# Mutating a minibinder against a DUF4280 domain-containing protein

The target was a DUF4280 domain-containing protein from Negativicutes.

Target sequence: MSSVANGQGEKYVVDGATIQCSAGTSVGKLHLPYSHKATINGKKVLTIQDNQSLACIGCMGQCKNRDQLPPCVPSTNMQWQQGKATVCLGSTPALLSTAIIVCSHGGVIKVVADGQ

Starting binder sequence: QILNLAEGGLPAELGKLGHVLHVDENNPNISLYRDHDTAKLLIEIPARNVEEVRIDEKDEYFAFILKGGRVRIFRVKDRKFLN

A model of the two together, with the target as the first chain:
């Protein structure tokens, strides 16, 4: 058992996880520049509020939904969907590997590796 | 049931067996070892001045890293601190 998961097999997401946007040309990384004080094997656990462009949600190459394929600058003003409702870090649900977030440029961003 | 971790900046670690070790937000002189899905309390551990908590890969030992850098090791099998 290599990744901590809930009873449905959805994995907690940690600093360094891999993400992909449906409109992106490459994978990107999730970052957590500060700690919620919860860890898995010393790696910081993310929450559904960890949605800051570039600071948390890294660049995913170029954007296919914009003219001339500009570099990806995620526009992510919503919370991640599909957090662990029963495990909260300071009242905010922990982020799960099945979560999605939508960029205002129309891309759907998914977790493709939980980072554990 | 909702498990609230890391309240007030208090540490938590989720272990490989699906259990969590966390400092109790209502009494930070106590750490709690619980099932992360059900919140069922498994072990209650008196420990003061805890800054960080860690669980080994098999949940056989807990490390309590205290303010000032001292480390206490708790053996889960017999529920005793080794130091």
């Amino acid at each position: 058992m290599s990744s901590v998961a809930n009873g449905q097999g959805e994995k907690y997401v940690v600093d360094g996880a891999t993400i992909q946007c449906s409109a992106g040309t490459s994978v990107g990384k999730l970052h957590l520049p500060y700690s919620h004080k919860a860890t898995i094997n010393g790696k910081k656990v993310l929450t559904i509020q960890d949605n800051q462009s570039l600071a948390c949600i890294g660049c995913m190459g170029q954007c296919k939904n914009r003219d001339q394929l500009p570099p990806c600058v995620p526009s992510t003003n919503m919370q991640w969907q599909q957090g662990k409702a029963t495990v909260c870090l300071g009242s905010t649900p922990a982020l799960l590997s099945t979560a999605i977030i939508v960029c205002s440029h129309g891309g759907v961003i998914k977790v493709v590796a939980d980072g554990q | 049931q909702i498990l609230n971790l890391a309240e007030g900046g208090l540490p938590a670690e989720l272990g490989k067996l699906g259990h969590v070790l966390h400092v109790d937000e209502n009494n930070p002189n106590i750490s709690l070892y619980r099932d992360h899905d059900t919140a069922k309390l498994l072990i209650e551990i008196p420990a003061r001045n805890v800054e960080e908590v860690r669980i080994d890969e098999k949940d056989e030992y807990f490390a309590f890293i205290l303010k000032g850098g001292r480390v206490r090791i708790f053996r889960v099998k017999d529920r005793k601190f080794l130091n």

All structures and binding outcomes below were predicted by computation, and none was measured in an assay.

## 1. A12S and E13S

With A12S and E13S in the binder's second strand, predicted binding was weaker than for the starting design, which remained the incumbent, the best design so far. Ser12 kept the backbone hydrogen bonds to target Lys37 and Thr39 but lost alanine's packing against target Ala38. Glu13 had hydrogen-bonded to target Thr39 and the Gly42 backbone, whereas the shorter Ser13 only grazed Thr39. The binder also shifted on the target, and neither mutation could be blamed alone.

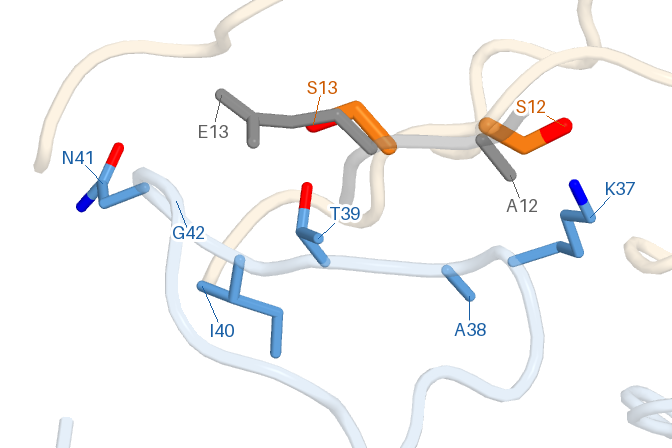
A12S and E13S beside target Lys37 through Gly42, with old side chains in gray, new ones in orange and target residues in blue. These views use one predicted model apiece and draw its polar contacts as dashes; the text follows the consensus of the predictions, so the two can differ.

## 2. E13I

E13I alone was predicted to destabilize the complex greatly. The variant could not be placed reliably on the target, so its contacts were unknown. Isoleucine has no polar side-chain atoms, and the likely cost was glutamate's hydrogen bonding to target Thr39 and Gly42.

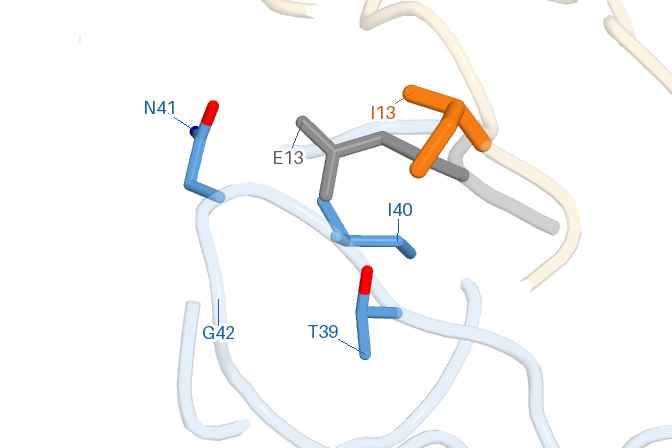
E13I beside target Thr39, Ile40, Asn41 and Gly42.

## 3. E7A and H19K

Predicted binding became far weaker with E7A and H19K, and no dependable binding arrangement emerged. In the incumbent, the loop residue Glu7 rested against target Gly90, while His19 in the third strand had no lasting target contact. Lost packing or the move toward positive charge may have mattered, but the contacts did not settle the cause.

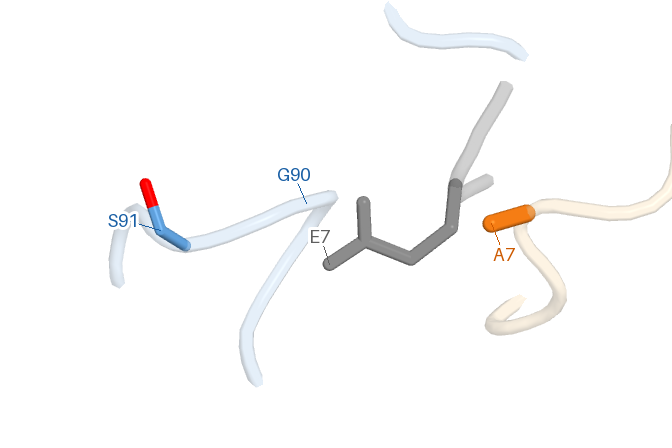
E7A near target Gly90 and Ser91.

## 4. L3M, P11L and E51K

The modelled interface deteriorated sharply under L3M, P11L and E51K, leaving the binder's position uncertain. Binder Leu3, in the first strand, had paired its backbone with target Thr86 and Cys88. Target Lys37 had been lightly touched by the binder's loop residue Pro11 and hydrogen-bonded to the backbone of binder Glu51, in the sixth strand. A new lysine there could have repelled Lys37, although the other mutations could equally have contributed.

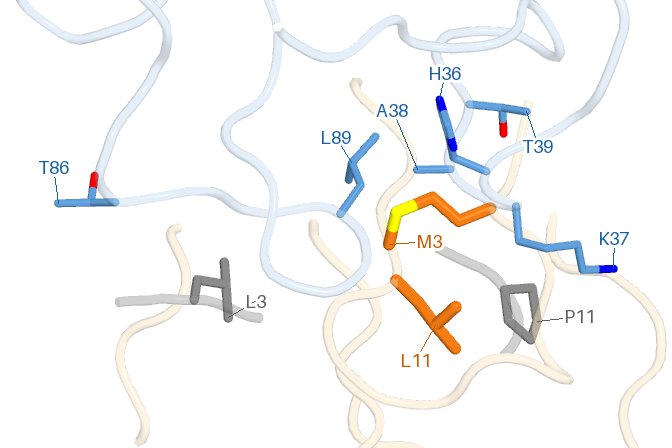
L3M and P11L, superimposed on the incumbent's pose, near target His36 through Thr39, Thr86 and Leu89.

## 5. A39Y

The loop mutation A39Y was predicted to stabilize the complex, and this variant became the incumbent. Binder Ala39 had made no persistent contact, but Tyr39 hydrogen-bonded to both the backbone and the side chain of target Thr86. Tyrosine carries a hydroxyl at the end of a rigid ring, and that reach probably supplied the gain.

Elsewhere, binder Ile2, Glu13 and Arg54 gained packing against target Cys88, Thr39 and Gly42, respectively. Binder His36 lost its hydrogen bond to target Ala5, and binder Asp37 its salt bridge to target Lys84.

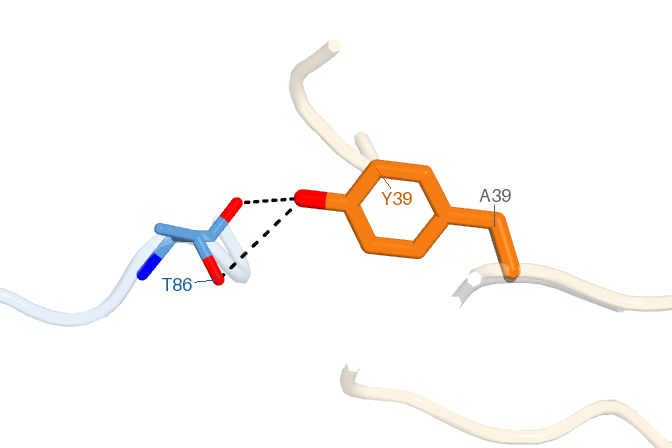
A39Y next to target Thr86.

## 6. I2Q, N4R and E13D

Against the new incumbent, I2Q, N4R and E13D gave much weaker predicted binding. Binder Gln2 lay against target Cys88 as isoleucine had, and Arg4 packed against target Ser91, which asparagine had only brushed. Asp13 kept a hydrogen bond to target Thr39 but lost glutamate's packing on Thr39 and Ile40 and its bonds to the Asn41 and Gly42 backbone. Binder Glu51 and Glu52 also let go of target Lys37.

Aspartate has glutamate's charge but is one methylene shorter, so insufficient reach was a plausible cause, though it was not tested alone.

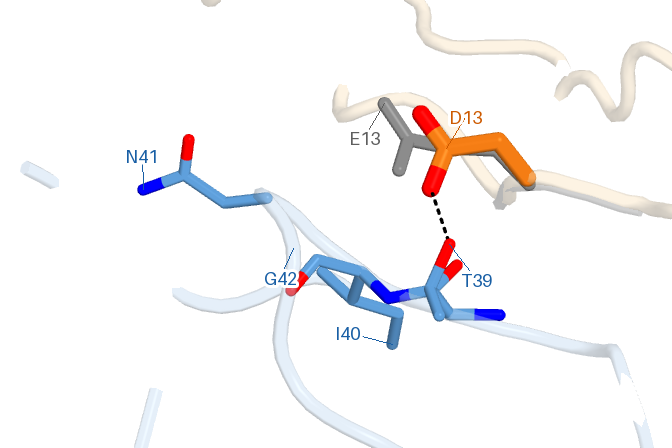
E13D with target Thr39 through Gly42.

## 7. A12F and D37L

Together, A12F and D37L were predicted to destabilize the complex severely, and no trustworthy bound structure resulted. Binder Ala12 had sat against target Ala38 amid backbone hydrogen bonds to Lys37 and Thr39, where a phenyl ring may not have fitted. The binder's loop residue Asp37 had contacted target Asn6 and hydrogen-bonded to the Gly7 backbone, a bond that leucine's side chain cannot make. The two effects could not be separated.

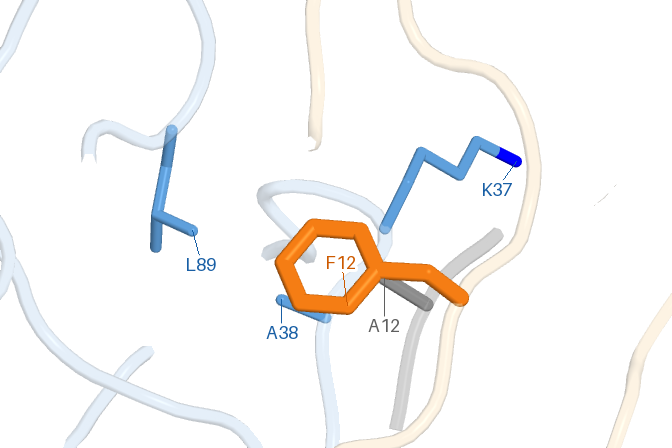
A12F among target Lys37, Ala38 and Leu89.

## 8. L10K and A12V

With L10K and A12V, the modelled interface deteriorated greatly, and the binder found no well-defined position. Its loop residue Leu10 had only skimmed target Lys37, whereas Ala12 lay within the paired strand. Valine usually suits strands, but its branched side chain may have crowded target Ala38. That reading remained tentative because position 12 never changed alone.

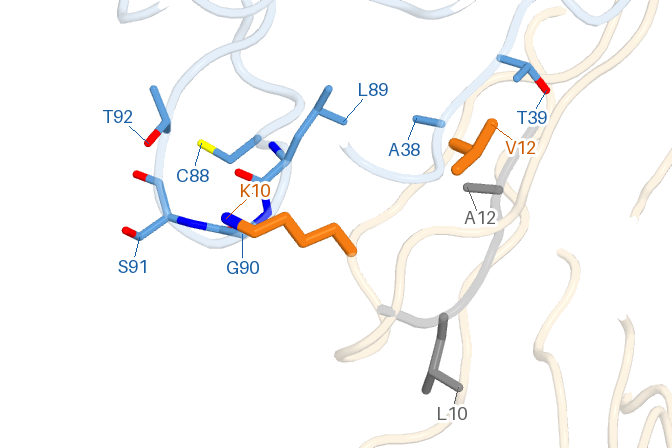
A12V and L10K, overlaid on the incumbent's pose, with target Ala38, Thr39 and Cys88 through Thr92.

## 9. A6T

The modelled interface improved with the loop mutation A6T, which was carried forward alongside A39Y. Binder Ala6 had made only glancing contact with target His36, Lys37 and Gly90. Thr6 hydrogen-bonded to the backbones of target His36 and Gly90 and packed against His36, Lys37 and Ala38. Threonine offers a hydroxyl and a methyl in little space, which apparently let it link two target segments far apart in sequence.

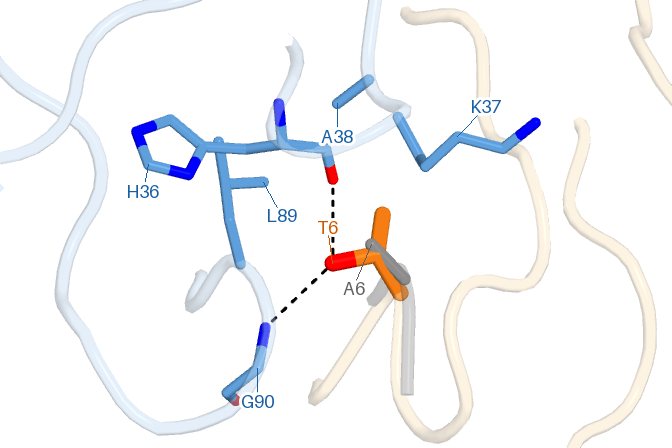
A6T with target His36, Lys37, Ala38, Leu89 and Gly90.

## 10. L5F and T6Q

Predicted binding was far weaker after L5F and T6Q, with no reliable placement from which to read new contacts. Binder Leu5, in the first strand, had packed against target Val87 and Leu89 and paired its backbone with Cys88. Binder Thr6 had bridged target His36 and Gly90. Both replacements were larger, so either might have pushed the closely paired backbones apart.

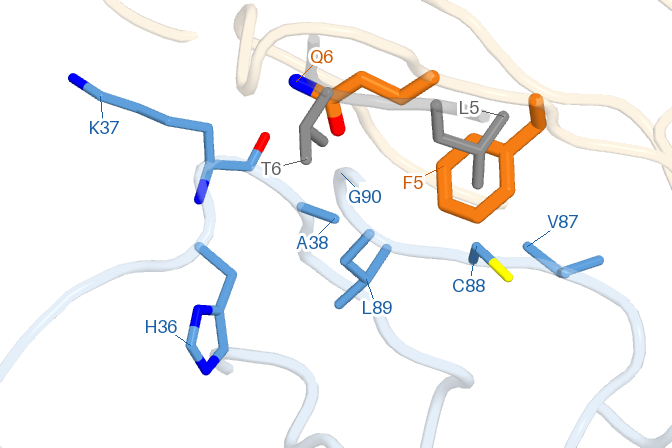
T6Q and L5F near target His36 through Ala38 and Val87 through Gly90.

## 11. H36L and I43A

H36L and I43A strengthened predicted binding, and both entered the incumbent. The binder's loop residue His36 had packed against target Tyr12 and hydrogen-bonded to it. Leu36 gave up the bond, kept the packing and also reached target Val87, while binder Leu14 gained contact with target Val4.

A nonpolar side chain plausibly suited these aromatic and aliphatic neighbours. Binder position 43, in the fifth strand, had no regular target contact before or after, but an indirect contribution could not be excluded.

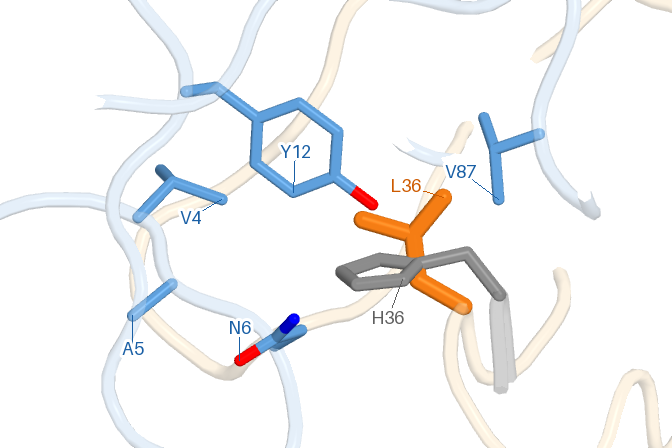
Binder H36L with target Val4, Ala5, Asn6, Tyr12 and Val87.

## 12. E7K

E7K left predicted binding essentially unchanged and was not kept. Binder Lys7 rested on target Gly90 just as glutamate had, although binder Glu13 lost its packing against target Ile40. Tolerance of a charge reversal suggested that this loop position did not need an acid. The methylene groups common to both side chains may have been enough.

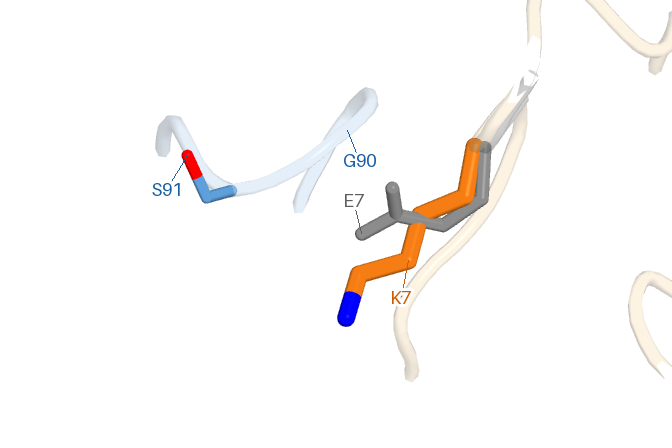
E7K beside target Gly90 and Ser91.

## 13. N4F

N4F, in the first strand, was predicted neither to stabilize nor to destabilize the complex appreciably, so the incumbent stayed. Binder Asn4 had scarcely touched target Cys88 and Gly90, whereas Phe4 packed against Cys88, and binder Tyr39 added packing on target Thr86. However, binder Glu13 and Arg54 lost contact with target Gly42, as did binder Leu14 with target Val4. Gains and losses may have cancelled.

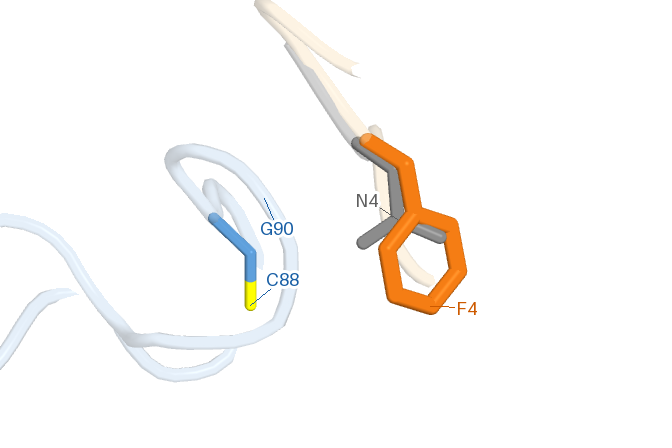
N4F next to target Cys88 and Gly90.

## 14. S31I, D37V and R72K

The combination of S31I, D37V and R72K was predicted to stabilize the complex and became the incumbent. Binder Asp37 had packed against target Asn6, hydrogen-bonded to the Gly7 backbone and, by this stage, regained its salt bridge to Lys84. Val37 simply packed against target Gly7. Meanwhile, binder Leu3, Leu5 and Tyr39 gained contact with target Val87, although binder Leu36 lost it, and binder Ile2 and Glu13 also shed some packing.

The rearrangement around Val87 may have outweighed the lost polar bonds, which often contribute little when water competes for them. Binder positions 31 and 72, in the fourth and eighth strands, stayed out of steady contact but could have acted through the fold, so the credit belonged to the whole set.

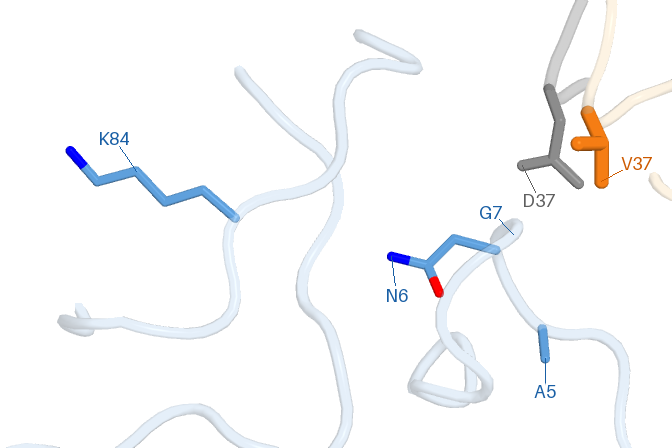
D37V with target Ala5, Asn6, Gly7 and Lys84.

## 15. E13S

The modelled interface deteriorated when E13S was made alone. Binder Glu13 had packed against target Thr39 and hydrogen-bonded to it and to the Asn41 and Gly42 backbone. Ser13 bonded only to the Thr39 backbone, presumably being too short to reach farther along the loop. Binder Lys16 gained contact with target Val4, but binder Leu36 and Val37 came away from target Tyr12 and Gly7.

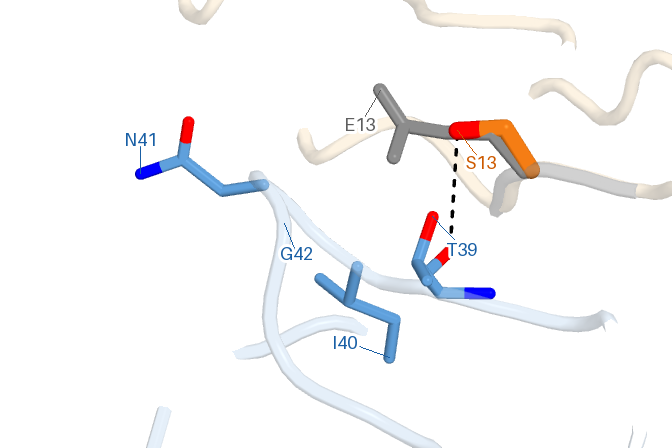
E13S beside target Thr39 through Gly42.

## 16. T6D

T6D made predicted binding much weaker. Binder Asp6 kept a hydrogen bond to the target Gly90 backbone and packed against target His36 and Leu89, but lost threonine's bond to the His36 backbone and its packing on Lys37 and Ala38. The neighbouring binder residues Leu5 and Glu7 also lost their contacts with Gly90.

A hydroxyl can both donate and accept hydrogen bonds, whereas a charged carboxylate only accepts them and is costly to bury. That difference probably mattered in this close-fitting site.

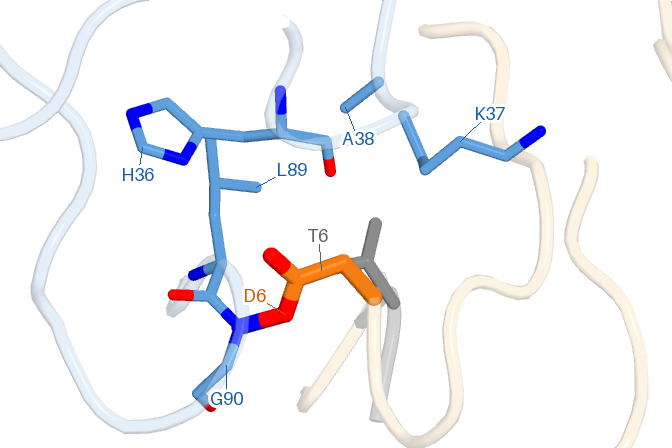
T6D among target His36, Lys37, Ala38, Leu89 and Gly90.

## 17. E13R

E13R was predicted to destabilize the complex heavily, and the variant yielded no credible bound arrangement. Arginine is long but positive, and its side chain donates hydrogen bonds. It presumably could not replace glutamate as an acceptor for the backbone of target Asn41 and Gly42, so length alone appeared insufficient.

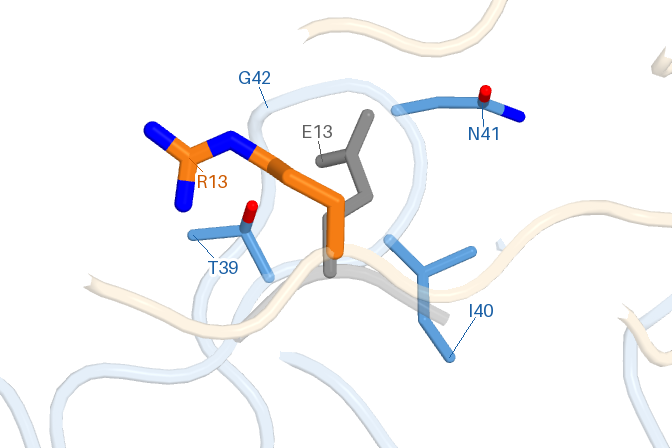
E13R near target Thr39, Ile40, Asn41 and Gly42.

## 18. N4Y

Predicted binding held about level with N4Y, and the incumbent kept Asn4. Like phenylalanine before it, binder Tyr4 turned a marginal contact with target Cys88 into packing. Binder Ile2 also gained contact with Cys88, while binder Glu13 stopped packing against target Thr39. Position 4 thus seemed to have room for an aromatic ring without benefiting from one.

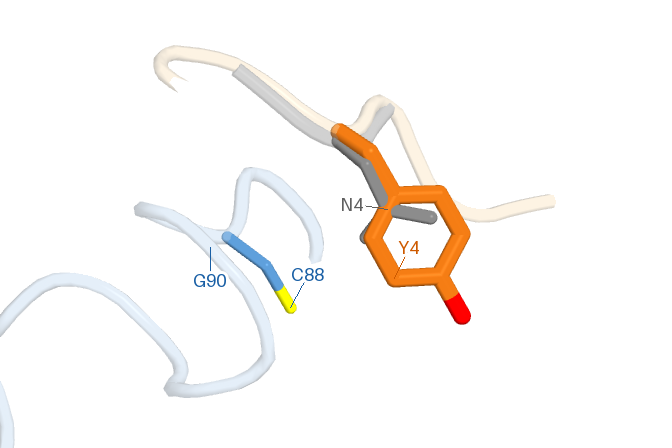
N4Y beside target Cys88 and Gly90.

## 19. E7H, E13N and V37H

Under E7H, E13N and V37H, the modelled interface deteriorated drastically, and the binder could not be positioned with confidence. The histidines replaced loop residues that had rested against target Gly90 and Gly7. Asn13 was shorter than glutamate and uncharged, so it may have failed to hold target Asn41 and Gly42. This fitted the other results at position 13, although the histidines may have shared responsibility.

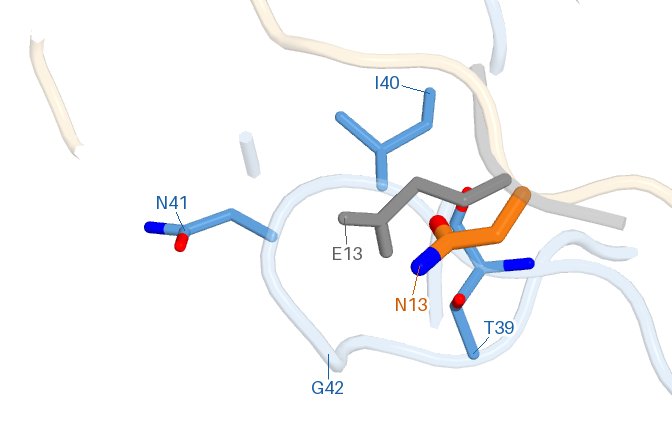
E13N, placed onto the incumbent's pose, with target Thr39 through Gly42.

## The resulting design

Variant 14 was the best overall, carrying A6T, S31I, H36L, D37V, A39Y, I43A and R72K. Its predicted binding was far stronger than that of the starting design, and its interface was modelled with confidence.

Final binder sequence: QILNLTEGGLPAELGKLGHVLHVDENNPNIILYRDLVTYKLLAEIPARNVEEVRIDEKDEYFAFILKGGRVKIFRVKDRKFLN

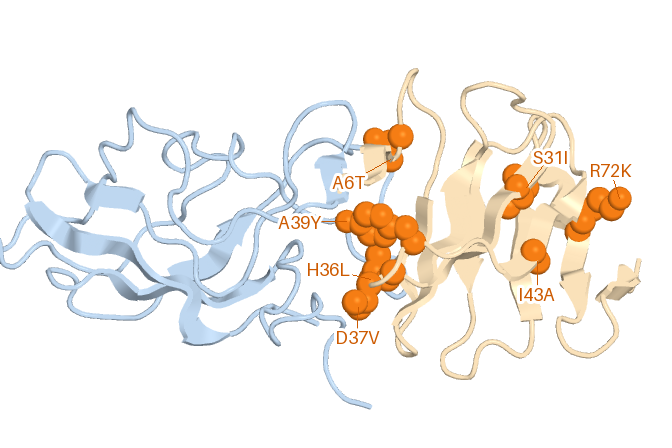
The whole final complex, with the target in pale blue, the binder in pale orange and side chains that differ from the start as orange spheres.

## What this target wants from a binder

The predictions favored a binder anchored by backbone pairing along two target segments. Binder Leu3 and Leu5 paired with target Thr86, Cys88 and Gly90 while their aliphatic side chains covered Val87 and Leu89. Binder Ala12 and Leu14 paired with target Lys37 and Thr39, with Leu14 packing against target Val4, Tyr12 and Ile40. Target Lys37 was also held by the binder's Glu51 backbone and Glu52 carboxylate.

Single mutations gave the clearest preferences. The predictions favored glutamate at binder position 13, apparently for both its reach and its ability to accept hydrogen bonds from target Thr39, Asn41 and Gly42. They favored compact, hydroxyl-bearing threonine at position 6, between target His36 and Gly90, and tyrosine at position 39, reaching target Thr86. Nonpolar Leu36 and Val37 on the binder, facing target Tyr12 and Gly7, were favored too, though only in combination with other mutations.

The predictions argued against shortening Glu13, making it nonpolar or reversing its charge, and against aspartate at position 6. Less directly, they discouraged enlarging binder Ala12, Leu5 or Thr6. An aromatic ring at position 4 or lysine at position 7 was tolerated but brought no predicted gain.